# Tuning a nanobody against the UPF0235 protein DEO34_05110

The site on UPF0235 protein DEO34_05110, from Gammaproteobacteria, posed a problem of polar chemistry. Its helices and loops presented four acids (E85, D88, E110 and E114), two threonines (T89 and T90) and an arginine (R118), with modest nonpolar surface at P112 and A115. Such groups are comfortable in water, so a binder covering them had to replace the hydrogen bonds they gave up.

Target sequence: MSVRNIQFSLRPRIIKEFFALHKNGDELPVWLIWKHEGWLVQLAIRSGARETRADGVLNDRLKLFVKAPPIEGRANQTIIAAIAEAVDTTRSGVQLVSGLKSKQKSVRIELPREAGMRLSQQLASIGH

Starting nanobody, 112 residues: EVQLVESGGGLVQAGGSLRLSCVASGITISDRHMAWYRQPPGNERDWVATIGKKGTLYADSVKGRFTVSRDNAKNTLYLQMNSLEPEDTATYYCWDNDDKIWGQGTLVTVSS

A model of the two together, with the target as the first chain:
Amino acid sequence: MSVRNIQFSLRPRIIKEFFALHKNGDELPVWLIWKHEGWLVQLAIRSGARETRADGVLNDRLKLFVKAPPIEGRANQTIIAAIAEAVDTTRSGVQLVSGLKSKQKSVRIELPREAGMRLSQQLASIGH
Amino acid sequence: EVQLVESGGGLVQAGGSLRLSCVASGITISDRHMAWYRQPPGNERDWVATIGKKGTLYADSVKGRFTVSRDNAKNTLYLQMNSLEPEDTATYYCWDNDDKIWGQGTLVTVSS
Repeated sequence: MSVRNIQFSLRPRIIKEFFALHKNGDELPVWLIWKHEGWLVQLAIRSGARETRADGVLNDRLKLFVKAPPIEGRANQTIIAAIAEAVDTTRSGVQLVSGLKSKQKSVRIELPREAGMRLSQQLASIGH
Repeated sequence: EVQLVESGGGLVQAGGSLRLSCVASGITISDRHMAWYRQPPGNERDWVATIGKKGTLYADSVKGRFTVSRDNAKNTLYLQMNSLEPEDTATYYCWDNDDKIWGQGTLVTVSS
């Protein structure tokens, strides 16, 4: 997102407002990226959990425990279903785009650019 | 056969209000992910608002002025548009994200 133009000889109040605006504009987590007209979610997966839930960040990825046996097709379907439910969209609007057989997965979500802050909160709160 | 039919468009003065309707047939809109889009003359189709199972989202350009809602008994999606501006002039489309179905559109013209 582009930074607004600010005059370098600004009063302290204007400088504070610029930093607050810039900080608010940078509040999206590193694991949530706007790319190719959709949202890319970087995940660190732990399968075999008792409940599907988000658990903070691991290596710049959203850590997600997944209630599914370690059979790749079932874990991936559980991830897609949990994300679609959490962000209030259709399953067809959520696609696994990398990491089919990996604990490091990337998921694409078909939601508008304006949804970013809400999306980050919904994803971080899965299972809570 | 799934169909979405929009109505309620027309000519309105800046500052005025309109309510658009989208009547669905062949589906039940309750608990579906529905949206409104608009296409200004000569421009691309832009997202306006979404209504899902848990809530609503609005484009920044319409937030506070437009409200999306649905009446499940009438199987109808609404867009209440207040404080209209000339920049809101567009053909407005209803979208069913679950079945990927567009309506045929209703024209809104906002005069200065």

Structures and outcomes alike were computed, with each mutation's effect inferred from a predicted complex and never measured. Numbering is sequential along each chain and follows no antibody scheme.

In the starting complex, the binder's H33 in CDR1 lay against target D88, T89 and T90. CDR2 reached target E85, D88, A115 and R118, while framework W47 rested on target P112 and E114. From CDR3, D98 touched target T90 and K100 formed a salt bridge with target E110. Each step mutated the baseline, the best design up to that point.

## Step 1: K53Y+K54S

By the model, K53Y+K54S made the nanobody far less likely to bind, and the baseline stayed. Both CDR2 lysines had hydrogen-bonded to target D88 through their backbones. K54 had also lain against target E85 and D88, with a salt bridge to E85 and a hydrogen bond to its backbone. The variant could not be placed reliably. Serine is too short and uncharged to replace that bridge, though the tyrosine may have contributed too.

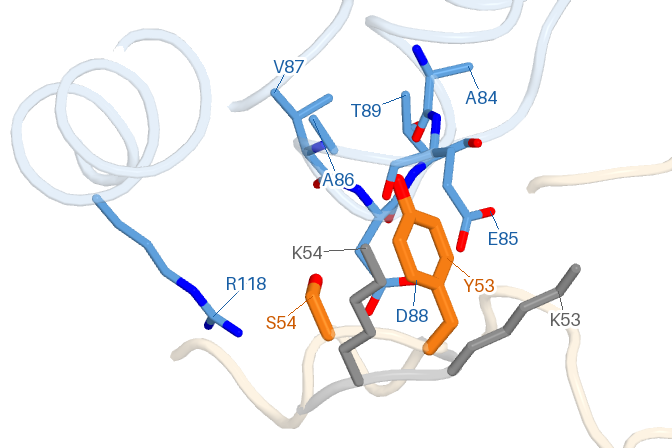
K53Y+K54S laid onto the baseline pose near target E85 and D88, with old side chains gray, new ones orange and target residues blue. Throughout, dashed lines are the polar contacts of just the one model drawn; the text goes by what most predictions agree on, which may be fewer bonds.

## Step 2: T56S+L57Q

T56S+L57Q was predicted to be less likely to bind and was dropped. In CDR2, the backbone of T56 had hydrogen-bonded to target R118, and L57 had covered target A115 and R118. No dependable complex emerged. Serine removed a methyl group and glutamine put an amide where leucine had been, so the loss of nonpolar surface was a plausible cause.

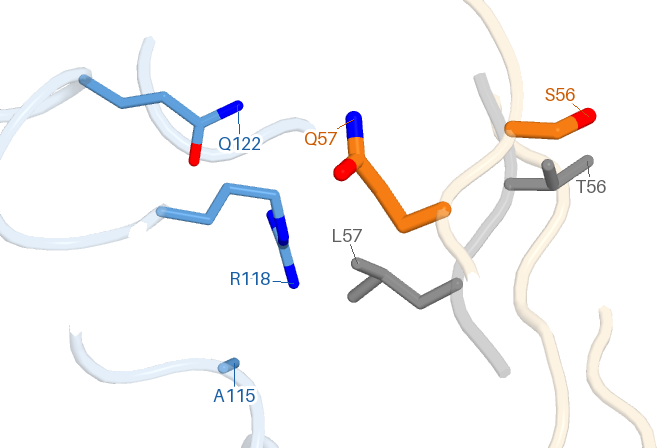
T56S+L57Q beside target A115, R118 and Q122.

## Step 3: L57D

L57D alone left the design much less likely to bind in the model, so leucine remained. An acid near target R118 might have promised a salt bridge, yet the variant had no trustworthy pose. Leucine's contact with target A115 and R118 was probably hydrophobic, since an arginine has a hydrocarbon stem below its charged tip. A short carboxylate would cover such a surface poorly.

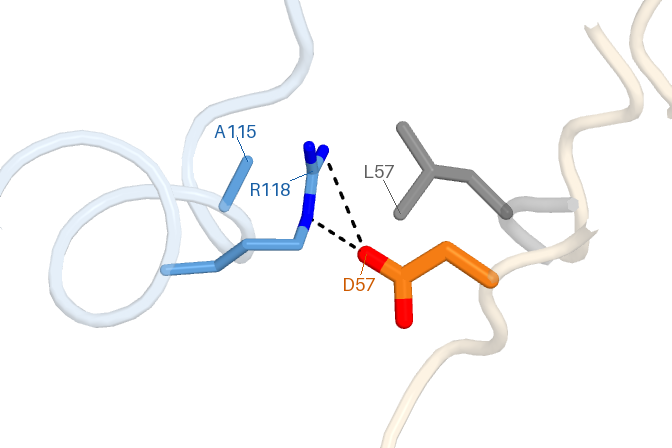
L57D with target A115 and R118.

## Step 4: T56S+A59F

With T56S+A59F, predicted binding became far less likely, and neither mutation was kept. T56 had bonded to target R118 through its backbone, which serine could in principle also do, while A59 in CDR2 had only grazed target E114. The new arrangement was uncertain. A phenyl ring may have crowded that acid, but its effect could not be separated from the serine's.

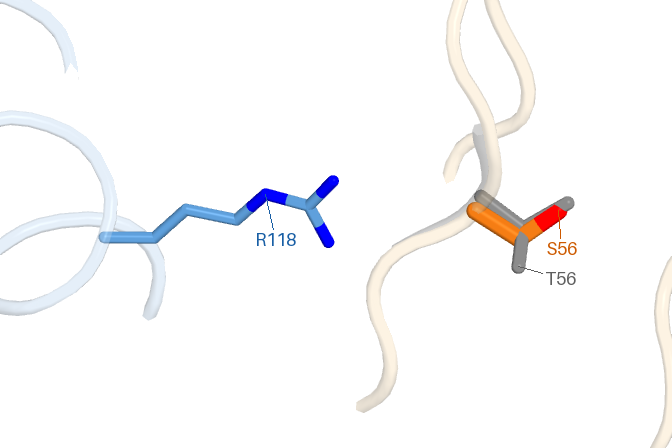
T56S next to target R118.

## Step 5: K53N+K54Q

The model judged K53N+K54Q less likely to bind, leaving the baseline unchanged. Both amides could still donate hydrogen bonds, but they removed two positive charges near target E85 and D88, including the one that had bridged to E85. The model found no convincing placement. As in step 1, both lysines changed together, so neither could be singled out.

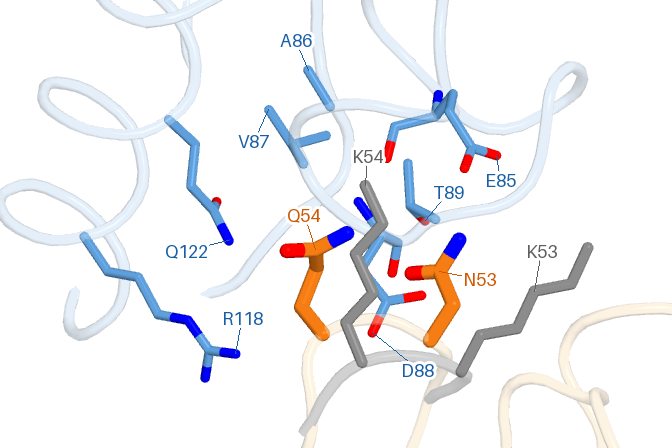
K53N+K54Q laid onto the baseline pose by target E85, D88 and R118.

## Step 6: H33L+A59I

H33L+A59I was discarded as far less likely to bind, by the model. H33 had hydrogen-bonded to target D88 and to the backbones of D88 and T89, while resting against both residues and T90. Leucine has no side-chain donor or acceptor for that work. Isoleucine also added bulk where A59 had brushed target E114. With no reliable pose, either mutation could have been responsible.

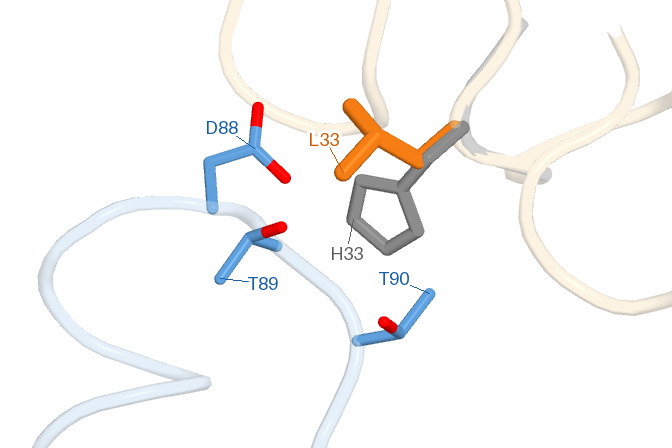
H33L laid onto the baseline pose at target D88, T89 and T90.

## Step 7: T56H+L57V

The predicted chance of binding fell steeply with T56H+L57V, and the baseline held. The old residues had supplied a backbone hydrogen bond to target R118 and contact with target A115 and R118, and their replacements gave no clear complex. Valine is nonpolar but shorter than leucine and may have lacked reach. The histidine ring could equally have disturbed the loop.

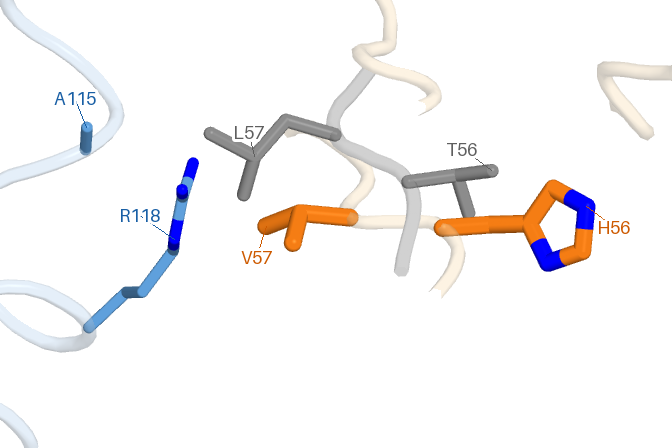
T56H+L57V near target A115 and R118.

## Step 8: K53L

K53L made the design more likely to bind, by the model, and became the baseline. Leucine kept the backbone hydrogen bond to target D88, showing that this contact did not need lysine's charge. It gained no new contact, and the complex actually lacked some earlier ones, including the K54 salt bridge to target E85. The contacts therefore did not explain the gain.

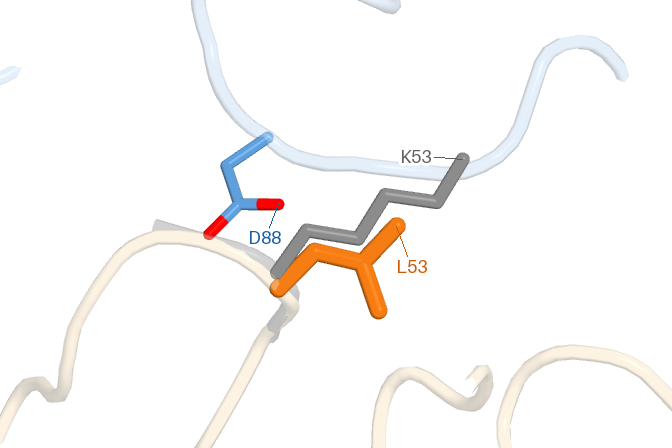
K53L beside target D88.

## Step 9: L53M+K100H

L53M+K100H came out much less likely to bind in the prediction and was set aside. L53 had bonded to target D88 through its backbone, and K100 in CDR3 had paired with target E110. The variant's position was unresolved. Histidine is shorter than lysine and mostly neutral, so losing the salt bridge was a reasonable explanation, although methionine was never tested alone at 53.

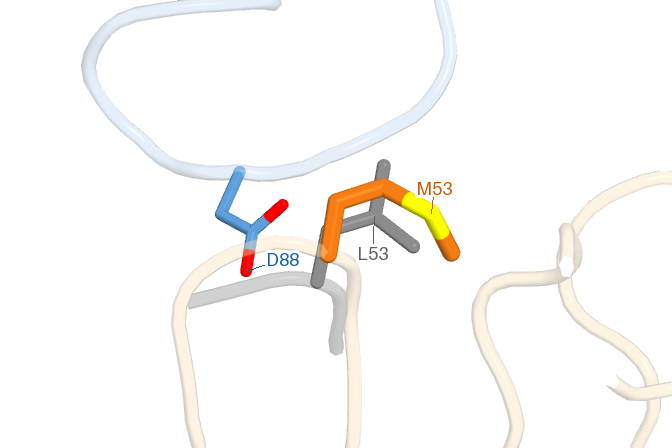
L53M with target D88.

## Step 10: G52R+L53G

Binding was modelled as far less likely for G52R+L53G, which was not retained. G52 in CDR2 had just touched target D88, next to the backbone bond from L53. Although arginine offered that acid a complementary charge, no credible pose resulted. There may have been no room for it, or glycine at 53 may have loosened the loop.

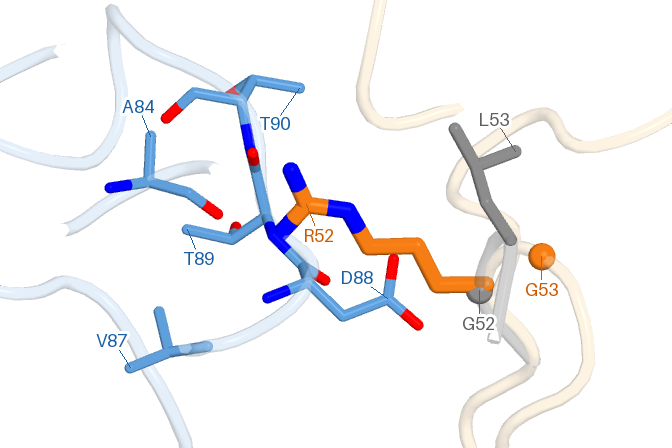
G52R+L53G laid onto the baseline pose near target D88, T89 and T90.

## Step 11: K54R+L57V

K54R+L57V was also much less likely to bind, by the model, and the K53L baseline stood. In that baseline, K54 had hydrogen-bonded to the backbone of target E85 and contacted target D88, while L57 had rested on target A115. The variant had no settled placement despite preserving charge at 54 and nonpolar character at 57. Shape presumably mattered at one or both positions.

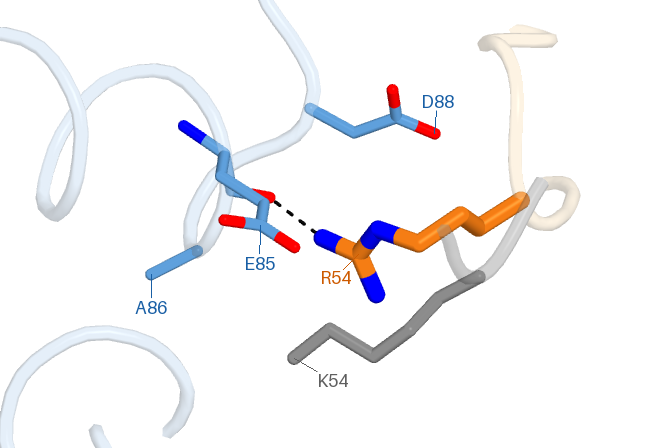
K54R beside target E85, A86 and D88.

## Step 12: H33Q

On its own, H33Q sharply lowered the predicted likelihood of binding, so histidine stayed. H33 had hydrogen-bonded to target D88 and lain against D88, T89 and T90. Glutamine can mimic some of histidine's hydrogen bonds, but it produced no dependable complex. This suggested that the flat, rigid ring mattered as well as its polarity.

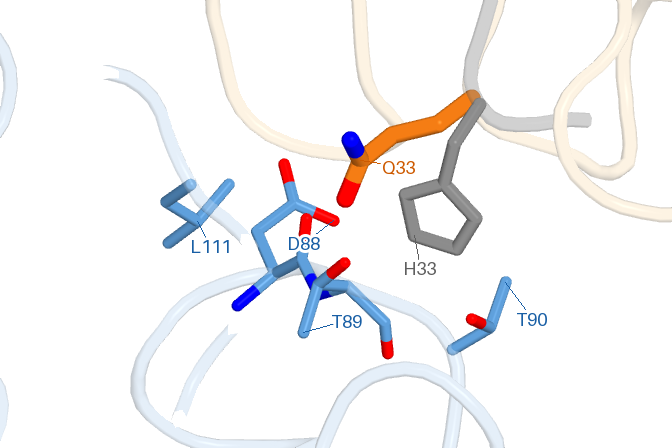
H33Q laid onto the baseline pose among target D88, T89, T90 and L111.

## Step 13: H33R

The model rated H33R far less likely to bind, and it too was dropped. Arginine could in principle have turned the hydrogen bond with target D88 into a salt bridge, yet the nanobody could not be positioned with confidence. Its long side chain probably fitted badly where the compact ring had met the target's D88–T90 loop.

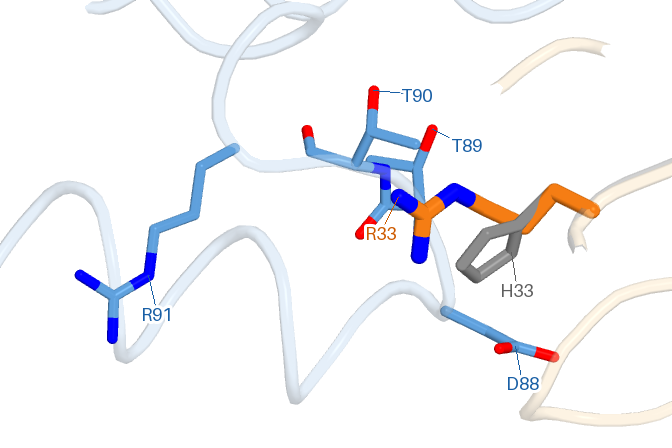
H33R laid onto the baseline pose along target D88, T89, T90 and R91.

## Step 14: H33Y+L53K

H33Y+L53K left predicted binding much less likely, and the baseline was kept. Both old residues had hydrogen-bonded to target D88, whereas the variant had no reliable pose. Because L53K restored the original lysine, this was simply the starting design with tyrosine at 33. That pointed to the tyrosine, whose larger ring places its hydrogen-bonding group farther out than histidine's.

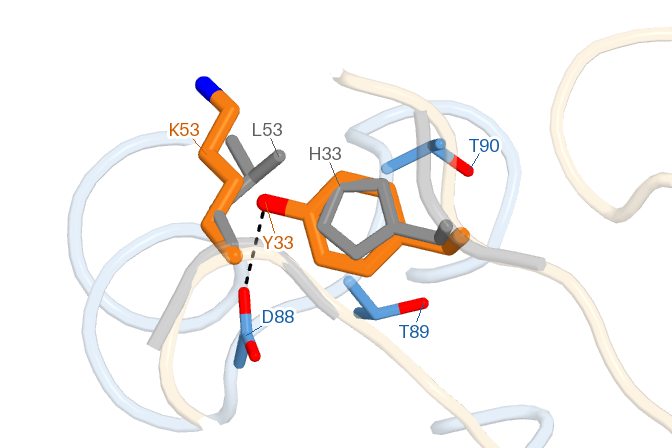
H33Y+L53K at target D88, T89 and T90.

## Step 15: T56V+N97M

With T56V+N97M the nanobody was more likely to bind, by the model, and both mutations entered the baseline. V56 lost the backbone hydrogen bond to target R118 and only brushed that residue. In CDR3, N97 had lightly touched target T89 and T90, and M97 extended this light contact to target S92 and L111. Elsewhere, H33 regained a hydrogen bond to the target T89 backbone, and L57 again lay against target R118. The more nonpolar pair may have seated the neighboring residues better, but neither mutation was tested alone.

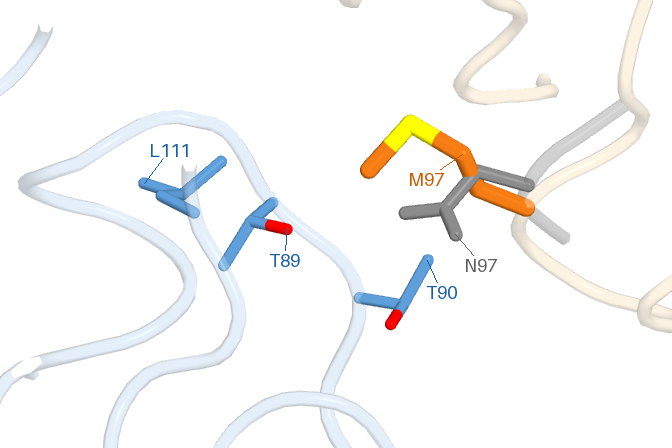
N97M near target T89, T90 and L111.

## Step 16: L57M+D98N

L57M+D98N raised the predicted likelihood of binding and was carried forward. The pose shifted, but M57 covered target A115 and R118 as leucine had, and N98 in CDR3 rested on target T90 as aspartate had. Methionine kept a long nonpolar side chain, while asparagine removed a negative charge facing an acid-rich site. Either could have helped, and the unchanged partners did not reveal which.

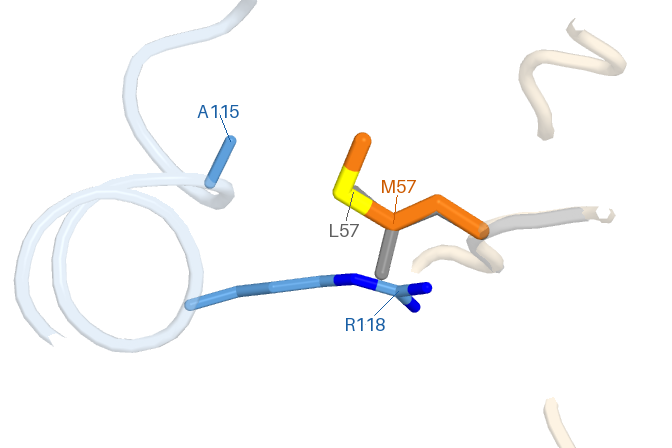
L57M by target A115 and R118, with the old binder laid onto the new pose.

## Step 17: L53I+N98H

By the model, L53I+N98H was far less likely to bind, and the step 16 baseline remained. L53 had provided its backbone bond to target D88, and N98 had touched target T90. No firm placement was found. Isoleucine branches closer to the backbone and may have strained CDR2, or histidine may have been too bulky against the threonine.

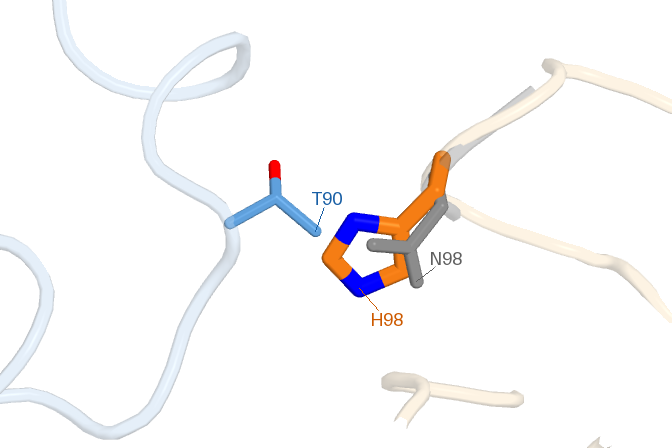
N98H laid onto the baseline pose at target T90.

## Step 18: G52H

G52H alone made binding much less likely in the model, so glycine was retained. It had made only slight contact with target D88, yet its replacement left no convincing complex. Consistent with step 10, the position seemed to lack room for a large side chain, or to need a backbone conformation that suits glycine.

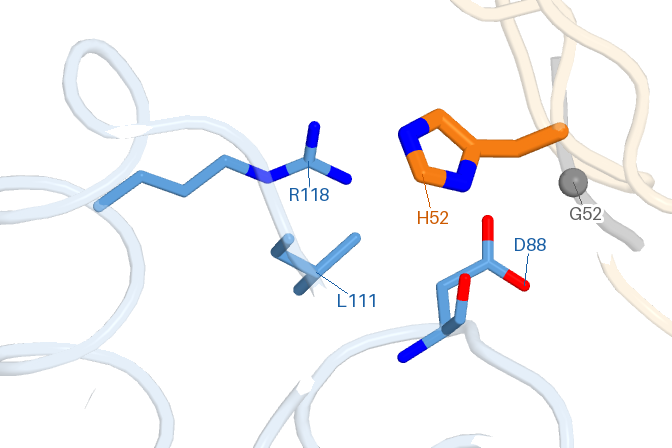
G52H amid target D88, L111 and R118.

## Step 19: H33D+L53V

The prediction for H33D+L53V was a design far less likely to bind, and the baseline did not move. H33 had held its hydrogen bonds to target D88 and T89, and L53 its backbone bond to D88. The variant's pose was undetermined. Aspartate would be expected to repel target D88, although a contribution from valine could not be excluded.

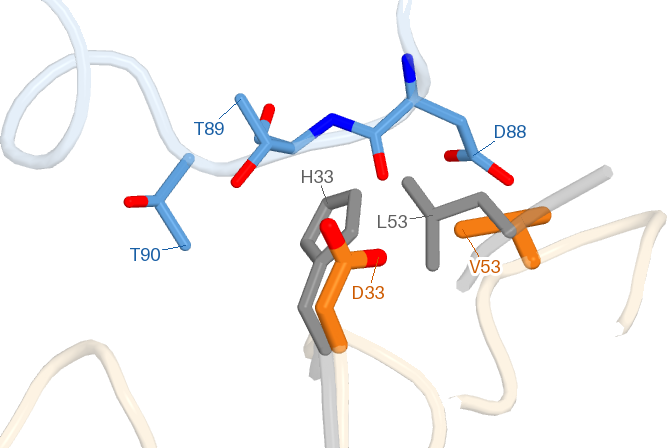
H33D+L53V laid onto the baseline pose by target D88, T89 and T90.

## The resulting design

The best design came from step 16 and carried K53L+T56V+L57M+N97M+D98N. It was far more likely to bind than the start, by the model, although its predicted interface was only moderately confident.

Final sequence: EVQLVESGGGLVQAGGSLRLSCVASGITISDRHMAWYRQPPGNERDWVATIGLKGVMYADSVKGRFTVSRDNAKNTLYLQMNSLEPEDTATYYCWDMNDKIWGQGTLVTVSS

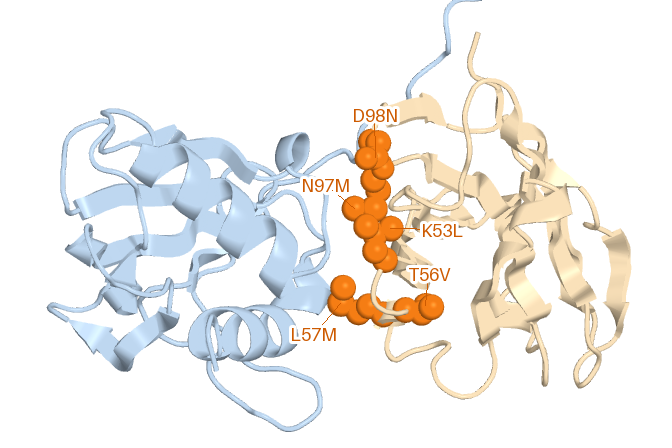
The whole final complex, with the target pale blue, the binder pale orange and side chains that differ from the start as orange spheres.

## What this target wants from a binder

The predictions favored histidine at binder position 33, hydrogen-bonded to the target's D88–T90 loop, with the backbones of 53 and 54 also engaging target D88. In the best design, K54 and K100 formed salt bridges with target E85 and E110, though neither lysine was mutated alone. W47 covered target P112 and E114, and the backbone of framework D60 bonded to E114 despite their like charges. Neither framework position was varied.

The model preferred leucine to lysine at 53, and leucine or methionine at 57 over target A115 and R118. V56 with M97, and M57 with N98, were favored only as pairs.

The clearest things to avoid, by these predictions, were replacing H33, putting a large side chain at 52 and placing an acid at 57. Bulk at 59, valine at 57 and substitutions for K54 or K100 also fared poorly, but always alongside another mutation.